# Nanobody variants against an HTH domain-containing protein

The target is an HTH domain-containing protein from Candidatus Aenigmatarchaeota archaeon.

Target sequence: MKNNFRERILELLKSRPDGLTILDISIQLRANRNTITKYIYELSGAGVINQRRIGVAKLCSLSKYARRDK

Starting nanobody, numbered sequentially along the chain: QVQLQESGGGLVQAGGSLRLSCAASGRTDSVKVMAWFRQTPGKEREFVAAIVFKLSLTLYADSVKGRLTISRGNAKNTVSLQMNVLKPDDTAVYYCAAGSKLKEEGFKYWGQGTQVTVSS

Predicted structure:
Amino acid sequence: MKNNFRERILELLKSRPDGLTILDISIQLRANRNTITKYIYELSGAGVINQRRIGVAKLCSLSKYARRDK
Amino acid sequence: QVQLQESGGGLVQAGGSLRLSCAASGRTDSVKVMAWFRQTPGKEREFVAAIVFKLSLTLYADSVKGRLTISRGNAKNTVSLQMNVLKPDDTAVYYCAAGSKLKEEGFKYWGQGTQVTVSS
């Protein structure tokens, strides 16, 4: 399988509209946490992903225009 | 600072195809995202498709997925929207938008729009 972390992150977040932490994403994709962090910062900087704080957690979710239904 | 020029709109029968183009000129260093929106009278503007240049990432509204394709044009800071299997519901003014981020407030530049009319 191709190592397409951007696409895999986006598909995962599409299925989880409540949002996930970077740790959650790394666990579910079986990927290095630092690698996921790099992609999250890249996607967040482009406005594809929002990050919001709930308590001590920082949740990643798709921005309005990045949502895609199947 | 940035001017957007759409082209390619027109009248087409249902099932037909059109190709829209949008070129950005001026101080385009800040143009990181380009997108297409559309609007019918009496309705809110609807997102259609976007491309994030640095990531080569394309995004689509559910209503158009599989029929419309956004792509980079031949010239720098140009995008195209290939529109296939057109339906009367696709009738709208199509606007090109550009900016720094894939967010509503990030789309600072807008074209004047091009009319697409799909007859039955």

All structures and binding effects here are computed estimates that await experimental testing.

## CDR2 and CDR3 at the target surface

Binding affinity following Lys54→Arg in CDR2, with Lys103→Arg and Gly106→Asn in CDR3, is predicted to be higher. Arg54 grazes the target's Glu42, whereas the lysine has no lasting contact. Arg103, like the lysine it replaces, rests against target Gly47 and hydrogen-bonds to Asn50. Neither glycine nor asparagine at 106 holds a contact. These small differences do not single out a responsible edit, and all three are carried forward as the parent sequence.

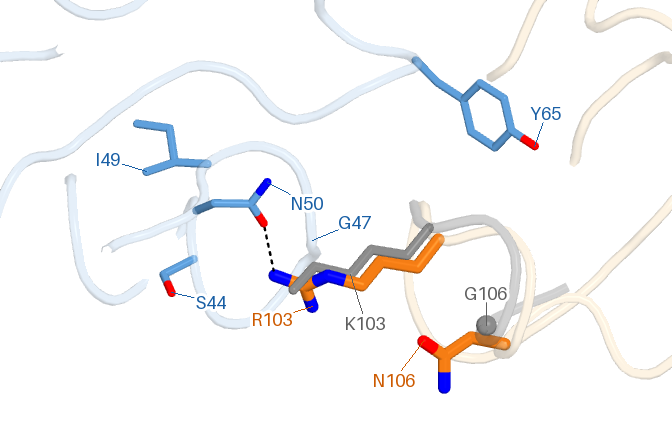
Lys103→Arg and Gly106→Asn with target Gly47, Ile49 and Asn50, showing old side chains in gray, new ones in orange and target residues in blue. Only one of the repeated predictions is pictured each time, with dashes for its possible hydrogen bonds; the text follows the consensus of the predictions, so the two can differ.

Modelled engagement of the target by the Leu55→Ile, Leu57→Ile and Leu59→Asp variant wanes sharply. In the parent, these CDR2 leucines lie against the target: Leu55 on Arg6 and Glu42, Leu57 on Leu10 and Val48, and Leu59 on Ala66. The variant cannot be placed reliably, so its contacts are unknown. Isoleucine branches closer to the backbone and aspartate brings charge to a nonpolar contact; either change could disturb the fit. The leucines are retained.

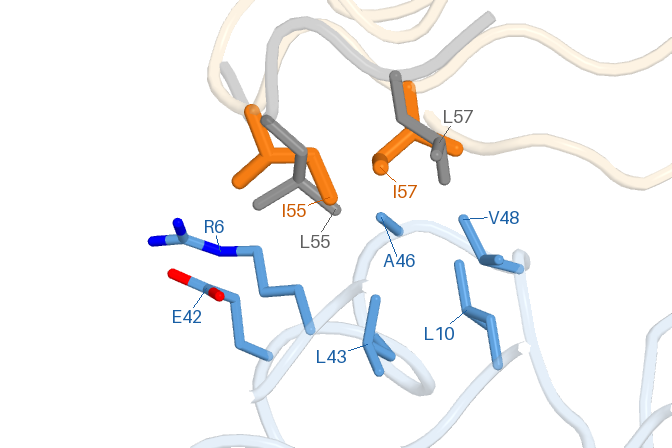
Leu55→Ile and Leu57→Ile with target Arg6, Leu10, Glu42 and Val48.

With Arg54→Gln, affinity for the target is expected to stay about the same. The neutral glutamine gives up the arginine's marginal contact with target Glu42, which suggests that this pairing of opposite charges contributes little. The parent keeps Arg54.

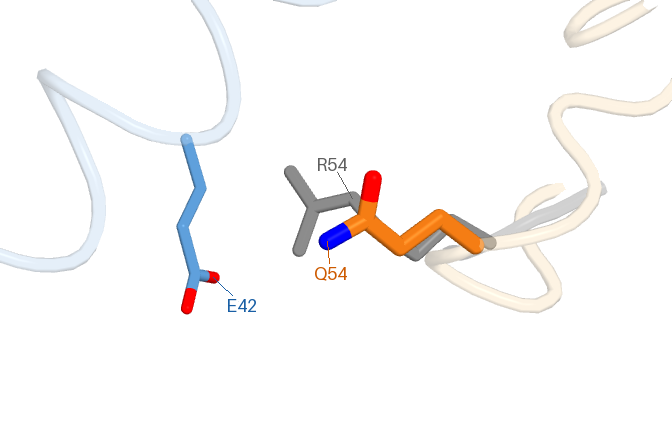
Arg54→Gln with target Glu42.

Predicted affinity following Arg103→Trp turns out much lower. Tryptophan still lies against target Gly47 and hydrogen-bonds to Asn50, while the binder's Lys65 is no longer close to the like-charged target Arg68. These contacts do not account for the loss. A bulky, neutral ring may suit this edge of a target strand less well than a flexible, charged chain, and Arg103 stays.

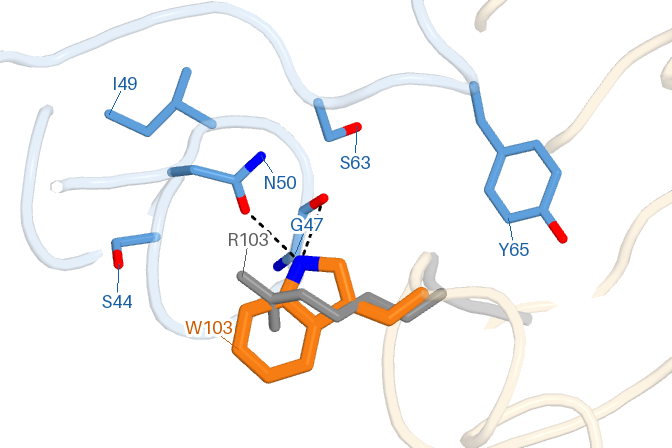
Arg103→Trp with target Gly47, Ile49 and Asn50.

Computed engagement by the Val52→Leu variant persists essentially unchanged. In CDR2, Val52 only brushes target Ala46 and Val48, whereas the longer leucine sits firmly against Val48. The binder's Lys65 also loses its proximity to target Lys14. The position appears to have room for a larger hydrophobic side chain without rewarding it, and the edit is not adopted.

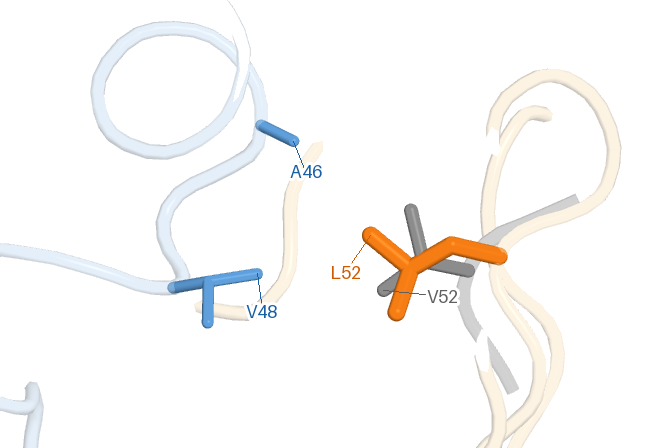
Val52→Leu with target Ala46 and Val48.

In the event of Arg54→Ala, affinity is predicted to hold roughly steady. Alanine loses the faint contact with target Glu42. Together with the glutamine variant, this implies that neither charge nor length matters much here, and that Arg54 is an unlikely source of the first variant's gain. The parent sequence is unchanged.

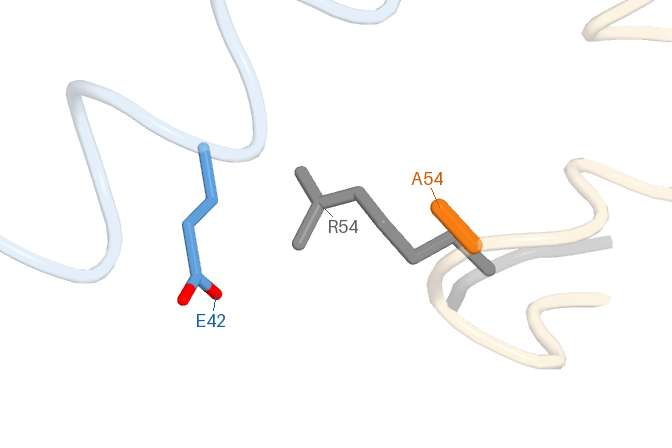
Arg54→Ala with target Glu42.

## The surface around target Ala46 and Tyr65

Binding affinity following Phe107→Trp in CDR3 is computed to be lower. Phe107 lies against target Tyr65, which the binder's framework residues Phe37 and Phe47 also contact. Tryptophan keeps this packing and adds a hydrogen bond to the tyrosine. Its larger size or polar ring nitrogen may cost more than that bond returns, and Phe107 is kept.

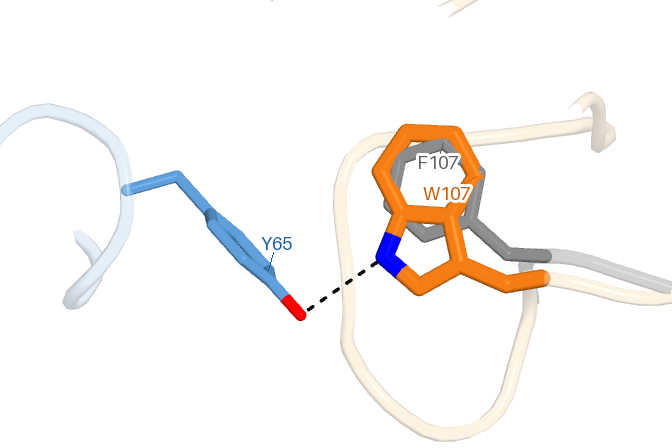
Phe107→Trp with target Tyr65.

Engagement by the Leu102→Asp variant falls steeply in the prediction. The parent's CDR3 residue Leu102 forms a backbone-to-backbone hydrogen bond with target Ala46, at the end of a helix, and nestles against Gly47, Val48 and Tyr65. With aspartate, no dependable binding arrangement emerges. A carboxylate would probably have to shed water here without finding a compensating charge. The edit is discarded.

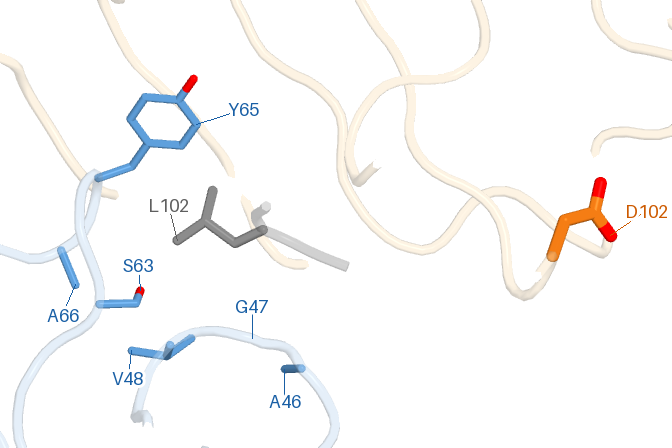
Leu102→Asp, laid onto the parent's pose, with target Ala46, Gly47, Val48 and Tyr65.

With Arg54→Ala, Ser100→Pro and Leu102→Pro together, affinity is expected to decrease greatly. The variant's position on the target is too uncertain to assign contacts. Arg54→Ala is neutral alone, so suspicion falls on the CDR3 prolines. Ser100 has no stable target contact, but proline there could reshape the loop. At 102, proline removes the leucine side chain and alters the backbone that bonds to target Ala46. The two effects cannot be separated, and the parent stands.

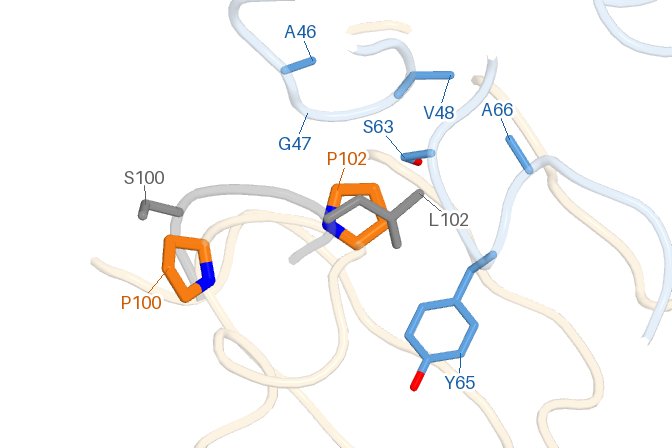
Leu102→Pro and Ser100→Pro with target Ala46, Val48 and Tyr65.

Predicted affinity following Phe107→Ile is about unchanged. Isoleucine makes only glancing contact with target Tyr65, where phenylalanine packs closely. The rest of CDR3 adjusts: Lys101 gains contact with target Gly45, Leu102 loses its packing against Gly47 and Val48, and Glu104 loses its packing against Tyr65. An aromatic ring therefore seems dispensable at 107, at least when the replacement is smaller and nonpolar. Phe107 remains in the parent.

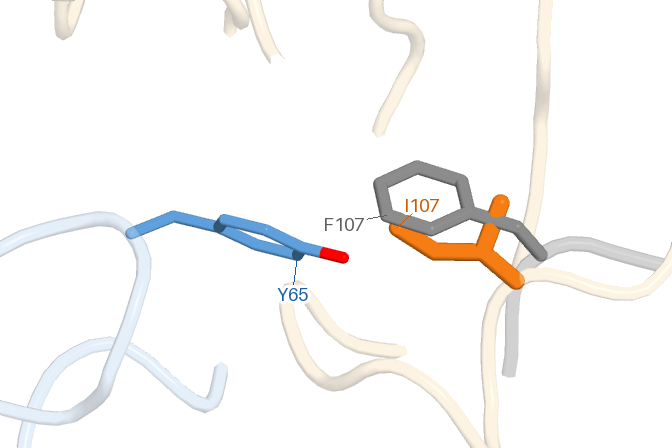
Phe107→Ile with target Tyr65.

Modelled engagement by the Val33→Ala variant wanes. This CDR1 valine lightly touches target Ala46, and alanine does not keep the contact. The binder's Leu102 also comes away from target Val48, and a new salt bridge between binder Arg54 and target Glu42 does not make up the difference. Val33 may help support the neighboring packing despite its own small footprint, and it is retained.

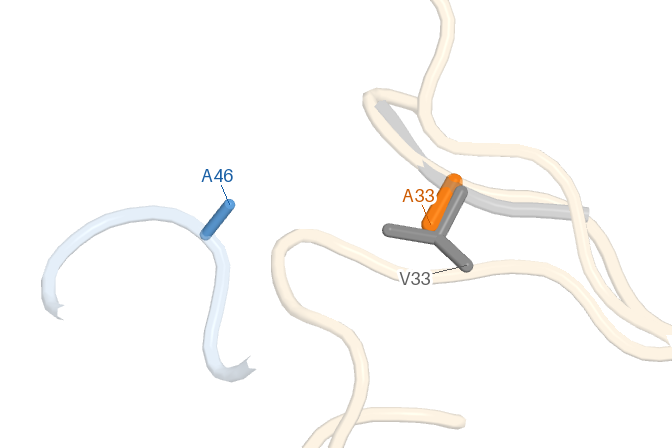
Val33→Ala with target Ala46.

## CDR3 beside target Lys64

In the event of Glu104→Pro, affinity for the target is predicted to increase. Glu104 forms a salt bridge with target Lys64 and lies against Tyr65; proline keeps only the Tyr65 contact. The contacts alone do not explain the gain. Exposed salt bridges often contribute little because water competes for both charges, and proline may hold CDR3 in a shape suited to the target. This variant becomes the parent sequence.

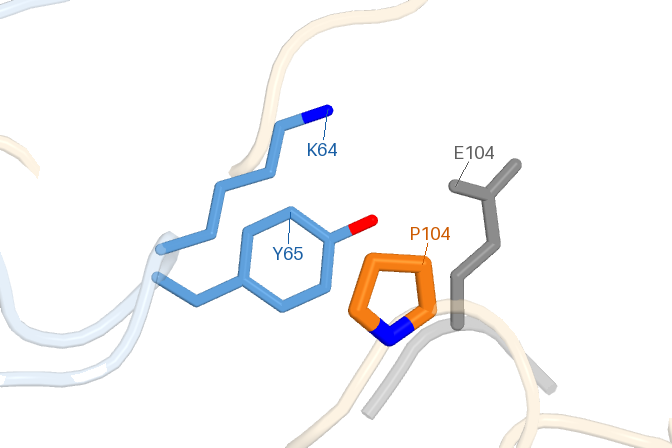
Glu104→Pro with target Lys64 and Tyr65.

Binding affinity following Pro104→Ile is computed to be lower. Both side chains rest on target Tyr65. However, the binder's Arg103 loses a hydrogen bond that it makes in the parent to the backbone of target Ile49, while binder Leu59 gains contact with target Ala66. Since proline outperforms both glutamate and isoleucine, its backbone constraint is a likelier explanation than hydrophobicity alone. Pro104 is kept.

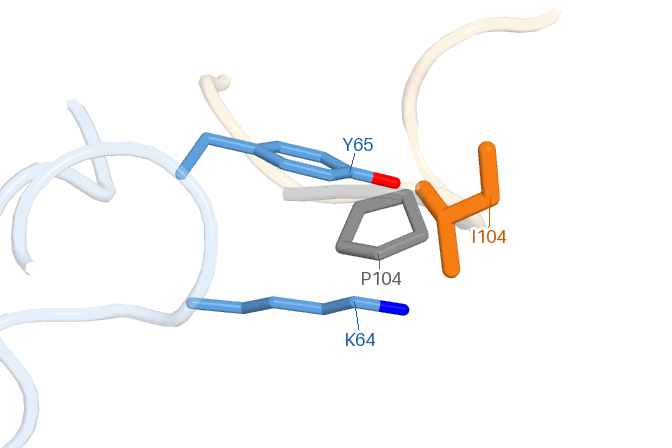
Pro104→Ile with target Lys64 and Tyr65.

## Contacts along CDR2, CDR1 and CDR3

Predicted engagement by the Leu57→Ser variant drops markedly. Leu57 covers target Leu10 and Val48, whereas serine only skims Arg6 and Leu43. The binder's Leu55 and Leu59 pick up contacts with target Leu43 and Ala66, respectively, and its Arg103 loses the bond to the Ile49 backbone. The small, polar serine probably leaves this hydrophobic patch poorly filled, and the added contacts do not compensate. Leu57 stays.

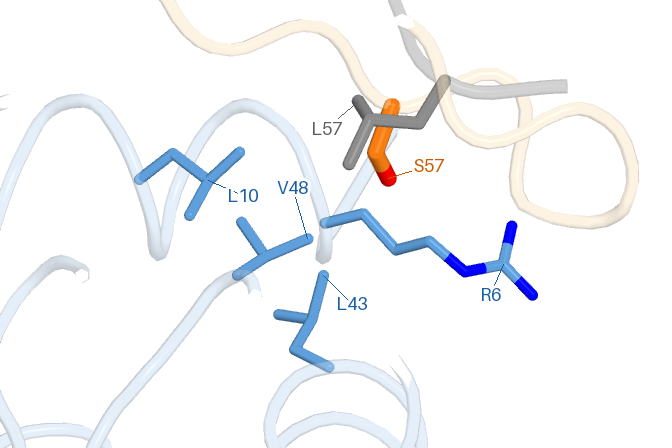
Leu57→Ser with target Arg6, Leu10, Leu43 and Val48.

With Val33→Thr, Lys101→Leu and Arg103→Lys combined, affinity is expected to decrease substantially. Threonine loses the valine's light contact with target Ala46, while Leu101 lies against Ala46 as the lysine does. Lys103 preserves the contacts with target Gly47 and Asn50 but lacks arginine's hydrogen bond to the Ile49 backbone. The lost contacts at 33 and 103 are both plausible causes, although no edit is isolated. None is carried forward.

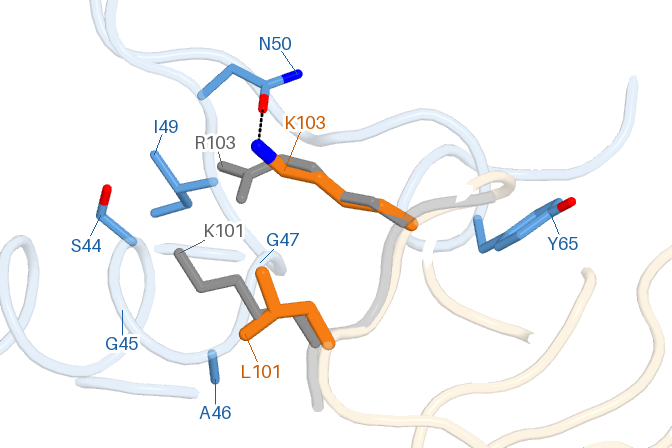
Arg103→Lys and Lys101→Leu with target Ala46, Gly47, Ile49 and Asn50.

Binding affinity following Phe107→Tyr turns out far lower in the prediction. Unlike phenylalanine, the new tyrosine holds no lasting contact with target Tyr65 or any other target residue. The binder's Arg103 also leaves target Gly47, while its Leu59 gains contact with Ala66. Both unfavorable replacements at 107, tryptophan and tyrosine, add size and a polar group, whereas the tolerated isoleucine adds neither. The site therefore appears to prefer a nonpolar side chain of limited size, and Phe107 is retained.

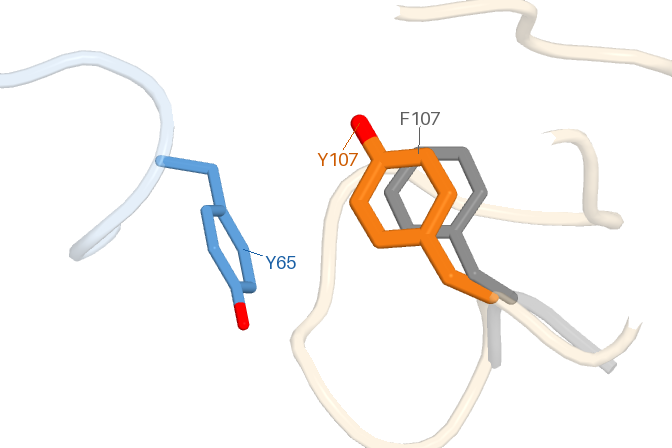
Phe107→Tyr with target Tyr65.

Computed engagement by the Leu102→Phe variant intensifies. Phenylalanine preserves leucine's backbone hydrogen bond with target Ala46 and its packing against Val48 and Tyr65, and adds contact with Ala66 and a backbone hydrogen bond to Ser63. Elsewhere, binder Leu55 gains a backbone hydrogen bond to target Arg6 and binder Pro104 settles against Lys64, although binder Leu57 loses contact with Val48. The larger ring probably fills this nonpolar site more completely, consistent with the poor result for aspartate. The edit is adopted.

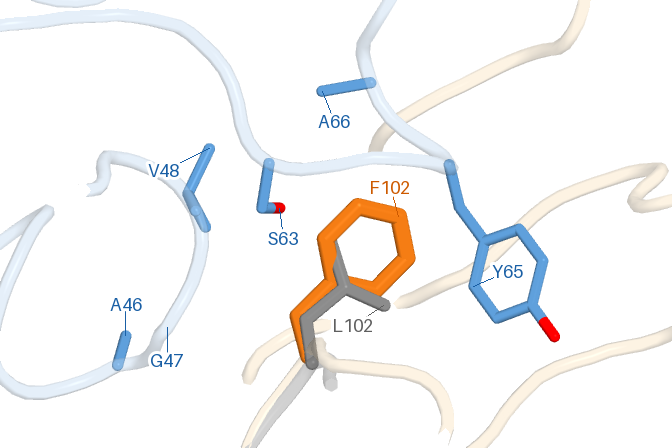
Leu102→Phe with target Ala46, Val48, Ser63, Tyr65 and Ala66.

## The resulting complex

The best design overall carries Lys54→Arg, Leu102→Phe, Lys103→Arg, Glu104→Pro and Gly106→Asn. It is predicted to bind far better than the starting nanobody, with a confidently modelled interface. Its unedited framework residues Asp62 and Lys65, initially close to like charges on the target, now form salt bridges with target Lys14 and Glu11, respectively.

Final sequence: QVQLQESGGGLVQAGGSLRLSCAASGRTDSVKVMAWFRQTPGKEREFVAAIVFRLSLTLYADSVKGRLTISRGNAKNTVSLQMNVLKPDDTAVYYCAAGSKFRPENFKYWGQGTQVTVSS

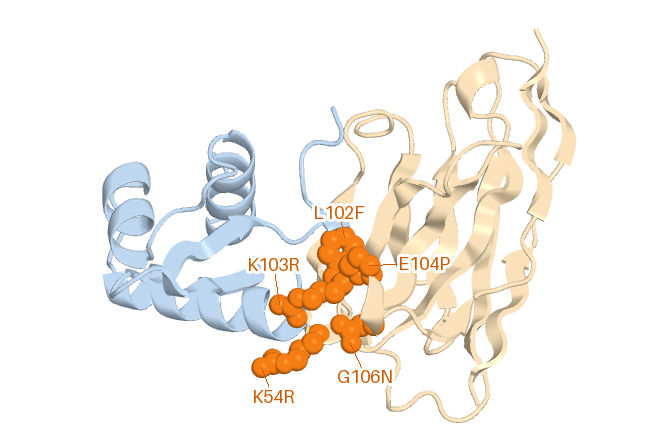
The whole final complex, with the target in pale blue, the binder in pale orange and side chains that differ from the start as orange spheres.

## What the target favors in a binder

The predictions favor hydrophobic coverage of the target surface formed by Leu10, Ala46, Val48, Tyr65 and Ala66. Binder position 102 is central, and does best with phenylalanine over a backbone that bonds to target Ala46. In CDR2, Leu57 covers target Leu10, flanked by Leu55 and Leu59, whose individual contributions are untested. Target Tyr65 is surrounded by the binder's Phe37, Phe47, Phe102, Pro104 and Phe107. Position 107 accepts phenylalanine or isoleucine, and position 33 prefers valine to alanine.

Beside this surface, the predictions favor arginine at binder position 103, where it reaches target Asn50 and the Ile49 backbone, and proline at 104, even at the cost of a salt bridge. Position 54 tolerates varied side chains, and 52 accepts valine or leucine.

The predictions argue against aspartate at 102, serine at 57, tryptophan at 103, and tyrosine or tryptophan at 107. The benefit of proline at 104 should not be assumed elsewhere in CDR3, since the variant with prolines at 100 and 102 fares poorly. Across these variants, close nonpolar fit, and probably loop shape, matter more to predicted affinity than an added hydrogen bond or salt bridge alone.